The site considered here asks a binder to cover exposed hydrophobic side chains while also satisfying the charged and polar groups around them, on a surface built from helices, strands and loops. The target is an antibiotic biosynthesis monooxygenase from a Deltaproteobacteria bacterium, and the binder is an antibody Fv. All structures and outcomes described here come from computation, and none has been measured.

Target sequence: MALTKIIIERKIKPGMENEFKRLMQEVLSRAVHSDGFISGETLQSVDDPTLYVTISQWKDISFWNDWVNSTERKKRQEEYERILSEPTRILALRYE

Starting design: VH: EVQLQESGPSLVKPSQTLSLTCSVTGVSQVVRLLNWIRKFPGNKFEYMGYILTPELIYYNPSLKSRISFTRDTSKNQFYLKLNSVTTEDTATYYCAIYTIDIWGAGTTVTVSS VL: DVVMTQSPVSLPVSLGDQASISCRSSQSLSDDNGNTRVHWFLQKPGQSPKLLIYKASKRNSGVPDRFSGSGSGTDFTFKISRVEAEDLGVYFCFQKSFDPATFGGGTKLEIK

The two are predicted to dock like this:
């Protein structure tokens, strides 16, 4: 079992900040009940205010895979893609 | 290893505010998600809610307007305030992390005149 | 709120018996992917609850294989294949599929 950190980069279309924040809060409010979820936060780039990065931590990759492949999470990701200027980028990382 | 410890008064008078602290130690990363749960006499648990960020907090509607969660990330401490307590708030209060896997020892609070 | 109804309230056993505890939810907890956010906890006197089963059927780390869980929809079952003295205490089911998350009323496992 290896702690897993997930980095999600999203670049939003100009003017979509409020919709992005709504989606982010909806996704995180469900992620907190996902087994293996440890923490999550979303940060805005200092240099590019349309770039947002979500950093989450999971007990291991299998818990992330269960969450990211869930129907509810996939539906939210489709909503995100409509307001992005480029596709979502996801990095799954382990500490070792 | 991660450890959680609740602290606060063991006796609170009706109509007062109950204030509790959960201290988290033994972790290699900052804990941001904390859950509050209480157990009434008679083995009845109630999930009170969670705090993930100051802007993403869930309160059980049964406690609506009486409860607030805050935190101090520099101290790795989490706080619960419950206003206008009655004898029905007598319970053992727990904090929990990792999606309610790891629990604190609990602190028993009696509300009595 | 989702009501979680446990039965029996008390379960007297002899050491070595099988034990079975039922939990029924007031509405379906199954999701489209088969992810069912139902937990089973054990609380021994003077101790914090201990997570035994998550996702209705998955054993938590370090939990012996004599403990098992099953079920979907509204009906969930927790079983101990051979009860040991250290298993005595109060068992709780718990759902976090719907807010607020809710617990069952508990089942006391005790010696006959």
């Amino acid at each position: 079992m290896a702690l897993t950190k997930i980095i999600i980069e999203r670049k939003i279309k100009p003017g979509m900040e409020n919709e992005f924040k709504r989606l982010m809060q909806e996704v995180l409010s469900r992620a907190v009940h996902s087994d293996g979820f440890i923490s999550g936060e979303t940060l805005q780039s200092v240099d590019d205010p349309t770039l947002y990065v979500t950093i989450s931590q999971w007990k291991d990759i299998s818990f992330w895979n269960d969450w990211v492949n869930s129907t509810e999470r996939k539906k939210r990701q489709e909503e995100y893609e409509r307001i992005l200027s480029e596709p979502t980028r996801i990095l799954a990382l382990r500490y070792e | 290893e991660v450890q959680l410890q609740e602290s606060g008064p063991s006796l609170v008078k009706p109509s007062q505010t109950l204030s509790l602290t959960c201290s988290v130690t033994g972790v290699s990363q900052v804990v941001r998600l904390l859950n509050w749960i209480r157990k009434f006499p008679g083995n009845k648990f109630e999930y009170m809610g969670y705090i993930l960020t100051p802007e993403l907090i869930y309160y059980n509607p049964s406690l609506k307007s009486r409860i607030s969660f805050t935190r101090d990330t520099s101290k790795n401490q989490f706080y619960l305030k419950l206003n206008s307590v009655t004898t029905e708030d007598t319970a053992t209060y727990y904090c929990a992390i990792y999606t309610i896997d790891i629990w604190g020892a609990g602190t028993t609070v009696t509300v009595s005149s | 709120d989702v009501v979680m109804t446990q039965s029996p309230v008390s379960l007297p056993v002899s050491l070595g018996d099988q034990a079975s505890i039922s939990c029924r939810s007031s509405q379906s907890l199954s999701d489209d992917n088969g992810n069912t956010r139902v937990h089973w906890f054990l609380q021994k006197p003077g101790q914090s609850p201990k997570l035994l089963i998550y996702k209705a059927s998955k054993r938590n780390s370090g939990v012996p294989d004599r403990f098992s869980g099953s079920g979907s929809g509204t009906d969930f079952t927790f079983k101990i294949s051979r009860v040991e003295a250290e298993d005595l205490g109060v068992y709780f089911c718990f759902q976090k599929s719907f807010d607020p998350a809710t617990f069952g009323g508990g089942t006391k496992l005790e010696i006959k």

Residues are numbered sequentially along each chain, without a standard antibody scheme. Each variant is made from, and compared with, the best design so far, called the parent.

## Variant 1: heavy-chain V31N

Heavy-chain V31, in CDR-H1, has no consistent contact with the target. With asparagine in its place, the variant is predicted to bind better and becomes the parent.

N31 forms a main-chain hydrogen bond with target G40, and both rests against and hydrogen-bonds to target E41. Heavy-chain L33 also pairs its backbone with target I38, while heavy-chain R32 gives up a salt bridge to E41 and lies against I38. The likely benefit is a closer fit to this target strand, where an amide can donate a hydrogen bond that valine's side chain cannot.

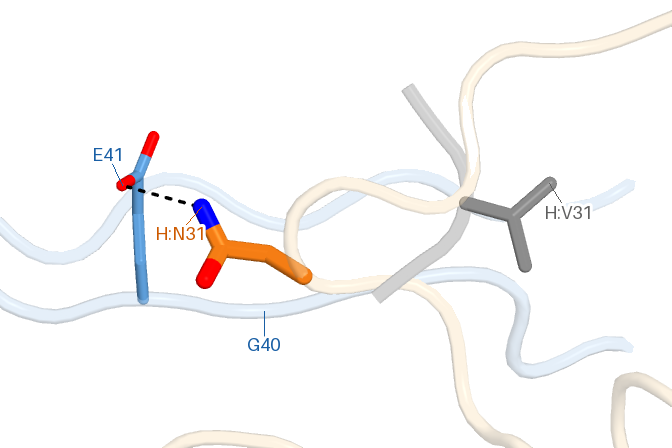
Heavy-chain V31N near target G40 and E41, with the old binder laid onto the new pose, the old side chain gray, the new one orange and target residues blue. Only one of the repeated predictions is pictured each time, with dashes for its possible hydrogen bonds; the text goes by what most predictions agree on, which may be fewer bonds.

## Variant 2: light-chain R37H

Light-chain R37, in CDR-L1, lies against target H33, hydrogen-bonds to its backbone and to target S34, and forms a salt bridge with target E72. It also sits near the like charge of target R30. The histidine variant is predicted to bind worse, so arginine stays.

H37 makes only a hydrogen bond to target D35. Shorter and mostly uncharged, histidine relieves the repulsion, but apparently at too high a cost in polar contacts.

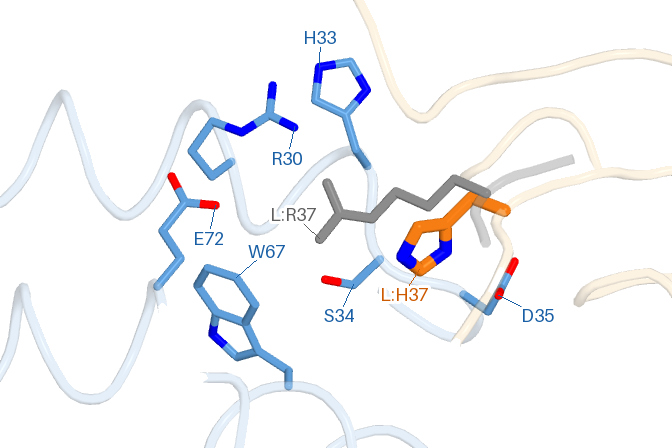
Light-chain R37H with target R30, H33, S34, D35, W67 and E72.

## Variant 3: light-chain N60E

This edit places a glutamate in CDR-L2, where light-chain N60 has no lasting contact with the target. Predicted binding is essentially unchanged, and the parent is retained.

E60 does form a salt bridge with target K59. An ion pair at the rim of an interface may do little more than repay the water it displaces.

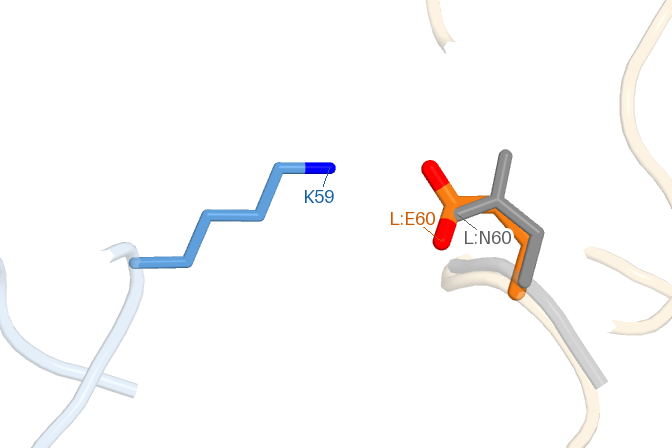
Light-chain N60E with target K59.

## Variant 4: heavy-chain L52F

In the parent, heavy-chain L52 of CDR-H2 rests on target L28 and F37. The phenylalanine variant is predicted to bind better, and the edit is carried forward.

F52 keeps both partners and extends to target V32 and G40. Nearby, heavy-chain Y50 gains a hydrogen bond to target H33, and heavy-chain L33 moves from F37 to H33, losing its backbone bond to target I38. The broad ring probably covers the hydrophobic patch between helix and strand more completely than leucine does.

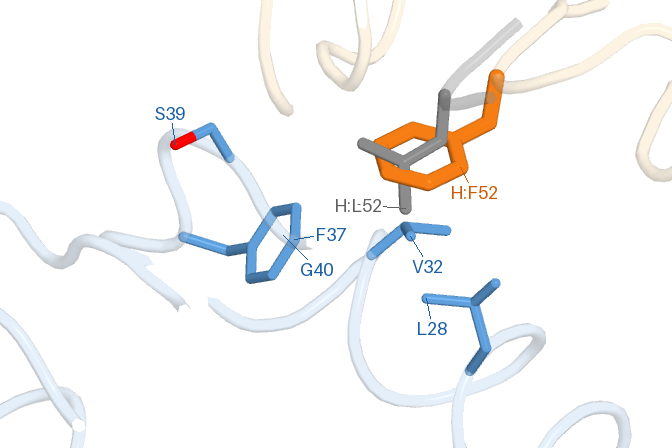
Heavy-chain L52F with target L28, V32, F37, S39 and G40.

## Variant 5: light-chain D32E

Light-chain D32, in CDR-L1, hydrogen-bonds through its backbone to target T71. Lengthening it to glutamate makes no appreciable difference to predicted binding, and the edit is not kept.

E32 only grazes T71. The original bond seems to contribute little, and the longer acid finds no new partner.

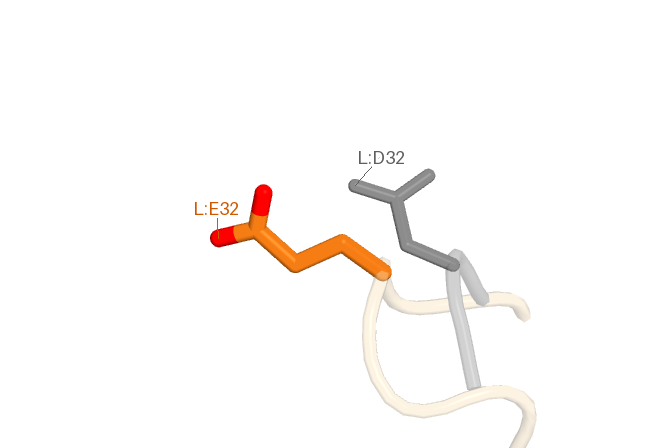
Light-chain D32E, with no target residue close enough to be drawn.

## Variant 6: heavy-chain T99Y

Heavy-chain T99, in CDR-H3, sits against target H33. Given a tyrosine here, the design is predicted to bind worse, and threonine remains.

Despite its size, Y99 hardly reaches H33. Heavy-chain L33 loses that residue too, and heavy-chain R32 leaves target I38. The ring may be too bulky for this space, disturbing the neighbours that surround the histidine.

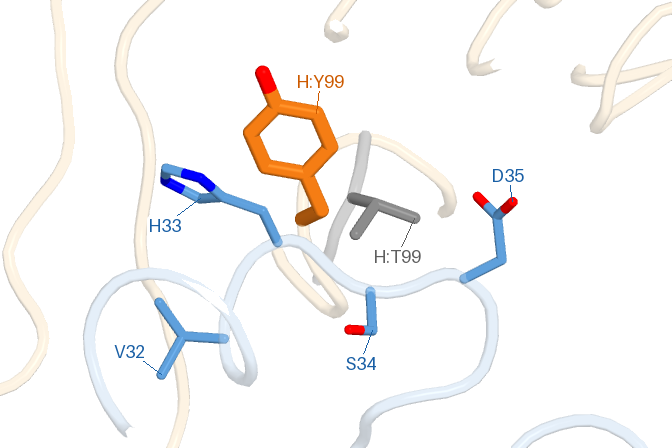
Heavy-chain T99Y with target V32, H33, S34 and D35.

## Variant 7: heavy-chain Y50L

Heavy-chain Y50, in CDR-H2, both leans on target H33 and hydrogen-bonds to it. The leucine variant is predicted to bind worse and is set aside.

L50 contacts target V32 instead, and the Fv settles into a different position. Heavy-chain Y58 picks up H33, but heavy-chain L33 and T99 lose it. Leucine has neither a flat ring nor a hydroxyl to offer the imidazole, and either loss could account for the result.

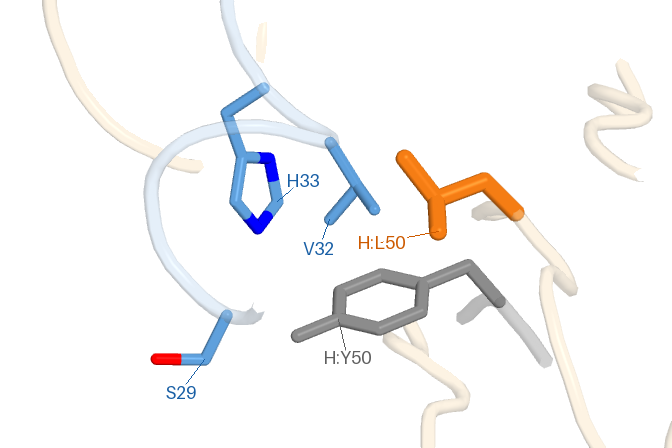
Heavy-chain Y50L with target S29, V32 and H33.

## Variant 8: heavy-chain Y50I

The same tyrosine, with its contact and hydrogen bond to target H33, is now changed to isoleucine. This variant is also predicted to bind worse than the parent, which stands.

I50 likewise touches target V32, and the binding orientation changes. Heavy-chain L33 regains its backbone bond to target I38, but heavy-chain N31 loses its hydrogen bond to target E41. Aliphatic bulk of either shape appears to be a poor substitute for tyrosine beside H33.

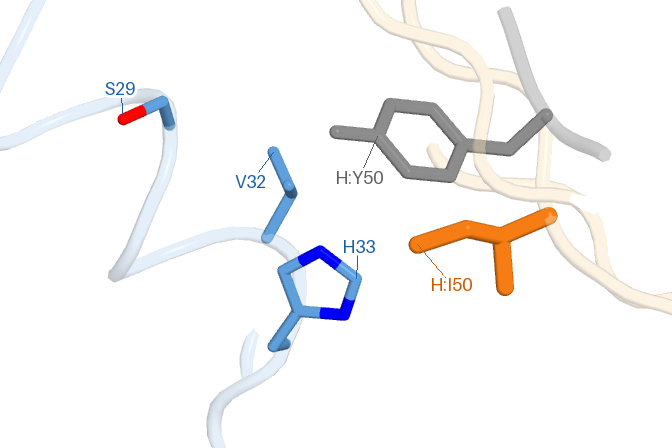
Heavy-chain Y50I with target S29, V32 and H33.

## Variant 9: heavy-chain F52I

Heavy-chain F52 spans target L28, V32, F37 and G40. With isoleucine there, the design is predicted to bind far worse, and phenylalanine is kept.

I52 still reaches L28, V32 and F37, but not G40. Heavy-chain L33 loses target H33, and heavy-chain Y50 loses its hydrogen bond to it. These changes only partly explain so large a drop. Together with the leucine comparison, they suggest that the patch favors the breadth of an aromatic ring over a smaller branched side chain.

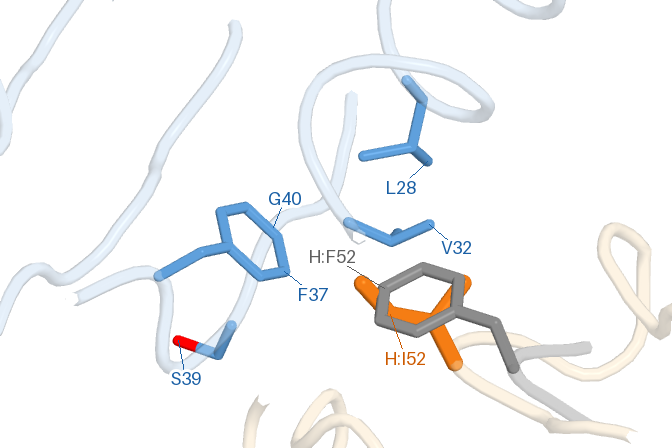
Heavy-chain F52I with target L28, V32, F37, S39 and G40.

## Variant 10: light-chain Y54K

Light-chain Y54 is a framework residue that lies against target D35 and F63. The lysine variant is predicted to bind worse and is dropped.

K54 stays against D35 and forms a salt bridge with it, but loses F63 and brings positive charge close to target K59. The new ion pair probably cannot offset that repulsion and the missing aromatic contact.

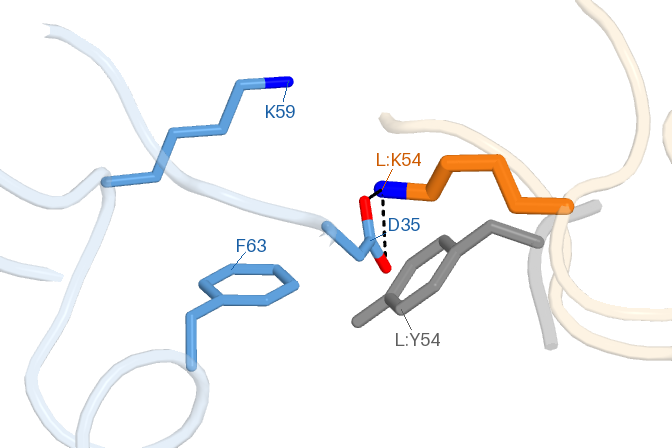
Light-chain Y54K with target D35, K59 and F63.

## Variant 11: heavy-chain R32Y

Heavy-chain R32, in CDR-H1, lies along target I38 and S39. On changing it to tyrosine, the design is predicted to bind worse, so the parent holds.

Y32 has only glancing contact with those residues. Heavy-chain Q29 gains contacts with target S39 and Q57, but heavy-chain N31 loses its hydrogen bond to target E41. A flexible arginine may follow the strand more easily than a rigid ring, leaving the rest of the loop undisturbed.

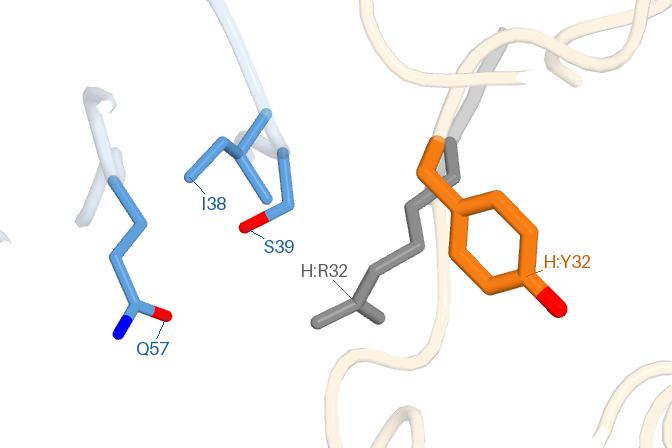
Heavy-chain R32Y with target I38, S39 and Q57.

## Variant 12: heavy-chain Y58G

Heavy-chain Y58, in CDR-H2, makes no persistent contact with the target in the parent. The glycine variant is predicted to bind better and becomes the new parent.

G58 makes no contact either, and heavy-chain Y50 loses its hydrogen bond to target H33. The contacts therefore do not explain the gain. An indirect effect on the shape or freedom of the loop is possible.

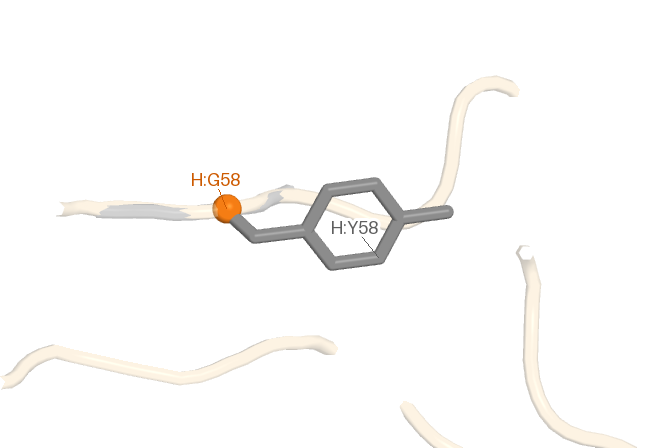
Heavy-chain Y58G, with no target residue close enough to be drawn.

## Variant 13: heavy-chain Y50L

Leucine is tried at heavy-chain position 50 in the new parent, where Y50 rests on target H33 without a hydrogen bond. The variant is predicted to bind far worse, and Y50 stays.

L50 scarcely meets H33, heavy-chain L33 loses it as well, and heavy-chain L56 loses target V32. Since there is no hydroxyl bond to lose here, the ring itself is probably what matters. The larger penalty may reflect the absence of heavy-chain Y58, which contacts H33 in variant 7.

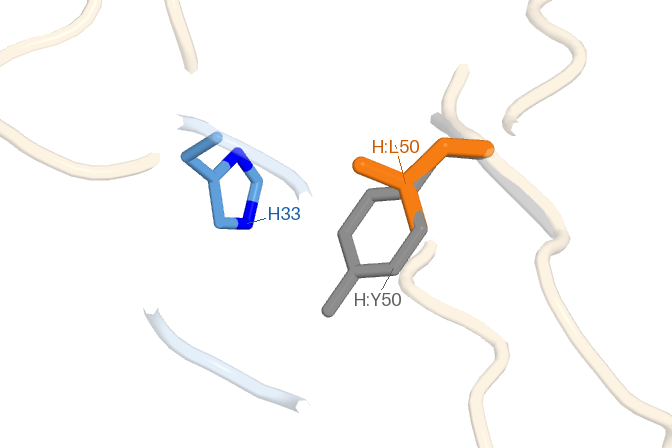
Heavy-chain Y50L with target H33.

## Variant 14: light-chain A101P

Light-chain A101, in CDR-L3, does not engage the target consistently. The proline variant is predicted to bind about as well as the parent and is not adopted.

P101 also stays clear of the target. Heavy-chain R32 loses target I38 and light-chain K96 loses target H33, without evident cost. The loop seems to tolerate a constrained backbone here without profiting from it.

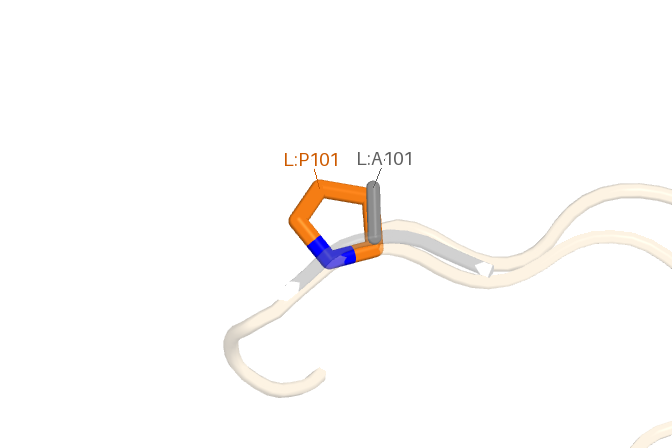
Light-chain A101P, with no target residue close enough to be drawn.

## Variant 15: light-chain N33D

Light-chain N33, in CDR-L1, touches target S70 and T71 and hydrogen-bonds to the T71 backbone. Aspartate leaves predicted binding much the same, and the parent is unchanged.

D33 preserves these contacts and adds a hydrogen bond to the T71 side chain. The two residues are nearly identical in shape, and the extra bond may merely balance the cost of partly burying a charge.

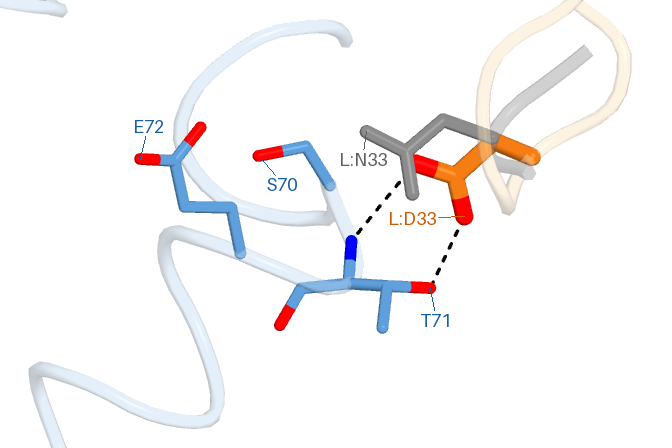
Light-chain N33D with target S70, T71 and E72.

## Variant 16: heavy-chain N31F

Heavy-chain N31 lies against target G40, pairs with its backbone and hydrogen-bonds to target E41. With phenylalanine substituted, the design is predicted to bind worse, so asparagine is retained.

F31 keeps the backbone bond and touches both G40 and E41, but its ring cannot hydrogen-bond to the carboxylate. Heavy-chain R32 also loses target I38. Asparagine thus outperforms both valine and phenylalanine in the predictions, which points to the value of a polar partner for E41.

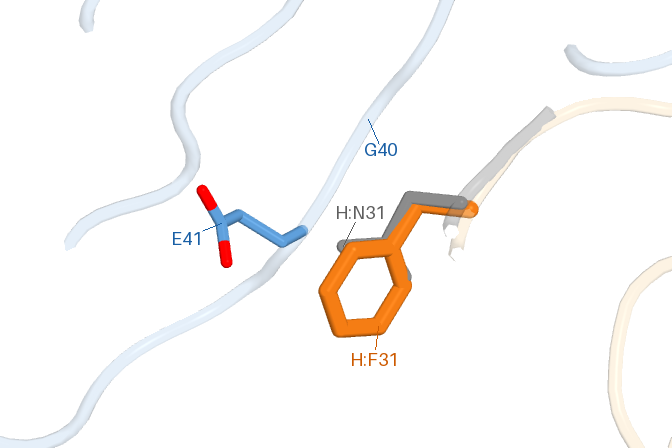
Heavy-chain N31F with target G40 and E41.

## The final design

The best design overall is variant 12, which carries heavy-chain V31N+L52F+Y58G and the original light chain. It is predicted to bind far better than the starting design, and its interface is modelled with confidence.

Final design: VH: EVQLQESGPSLVKPSQTLSLTCSVTGVSQVNRLLNWIRKFPGNKFEYMGYIFTPELIGYNPSLKSRISFTRDTSKNQFYLKLNSVTTEDTATYYCAIYTIDIWGAGTTVTVSS VL: DVVMTQSPVSLPVSLGDQASISCRSSQSLSDDNGNTRVHWFLQKPGQSPKLLIYKASKRNSGVPDRFSGSGSGTDFTFKISRVEAEDLGVYFCFQKSFDPATFGGGTKLEIK

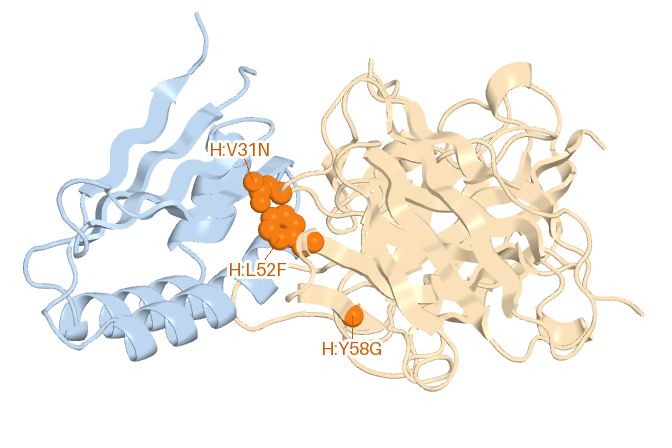
The whole final complex, with the target pale blue, the binder pale orange and the side chains that differ from the start shown as orange spheres.

## What the predictions favor

The predictions favor aromatic rings at the center of the site: heavy-chain F52 over target L28, V32 and F37, and heavy-chain Y50 against target H33. Heavy-chain L33, L56 and a compact T99 complete this cluster. Along the target strand from I38 to E41, they favor a small hydrogen-bond donor at heavy-chain position 31 and arginine over tyrosine at 32. Glycine is preferred to tyrosine at heavy-chain position 58, for reasons the contacts do not reveal.

On the light chain, they favor Y54 against target D35 and F63, and arginine over histidine at position 37, although R37 is not among the final model's steady contacts. Salt bridges from heavy-chain D101 to target K59 and from light-chain K55 to target D66 persist, but no variant tests them.

The changes to avoid are leucine or isoleucine in place of the central rings, bulky aromatics at heavy-chain positions 31, 32 and 99, and lysine in place of light-chain Y54. Extra salt bridges or hydrogen bonds from light-chain positions 60 and 33 bring no predicted gain in binding.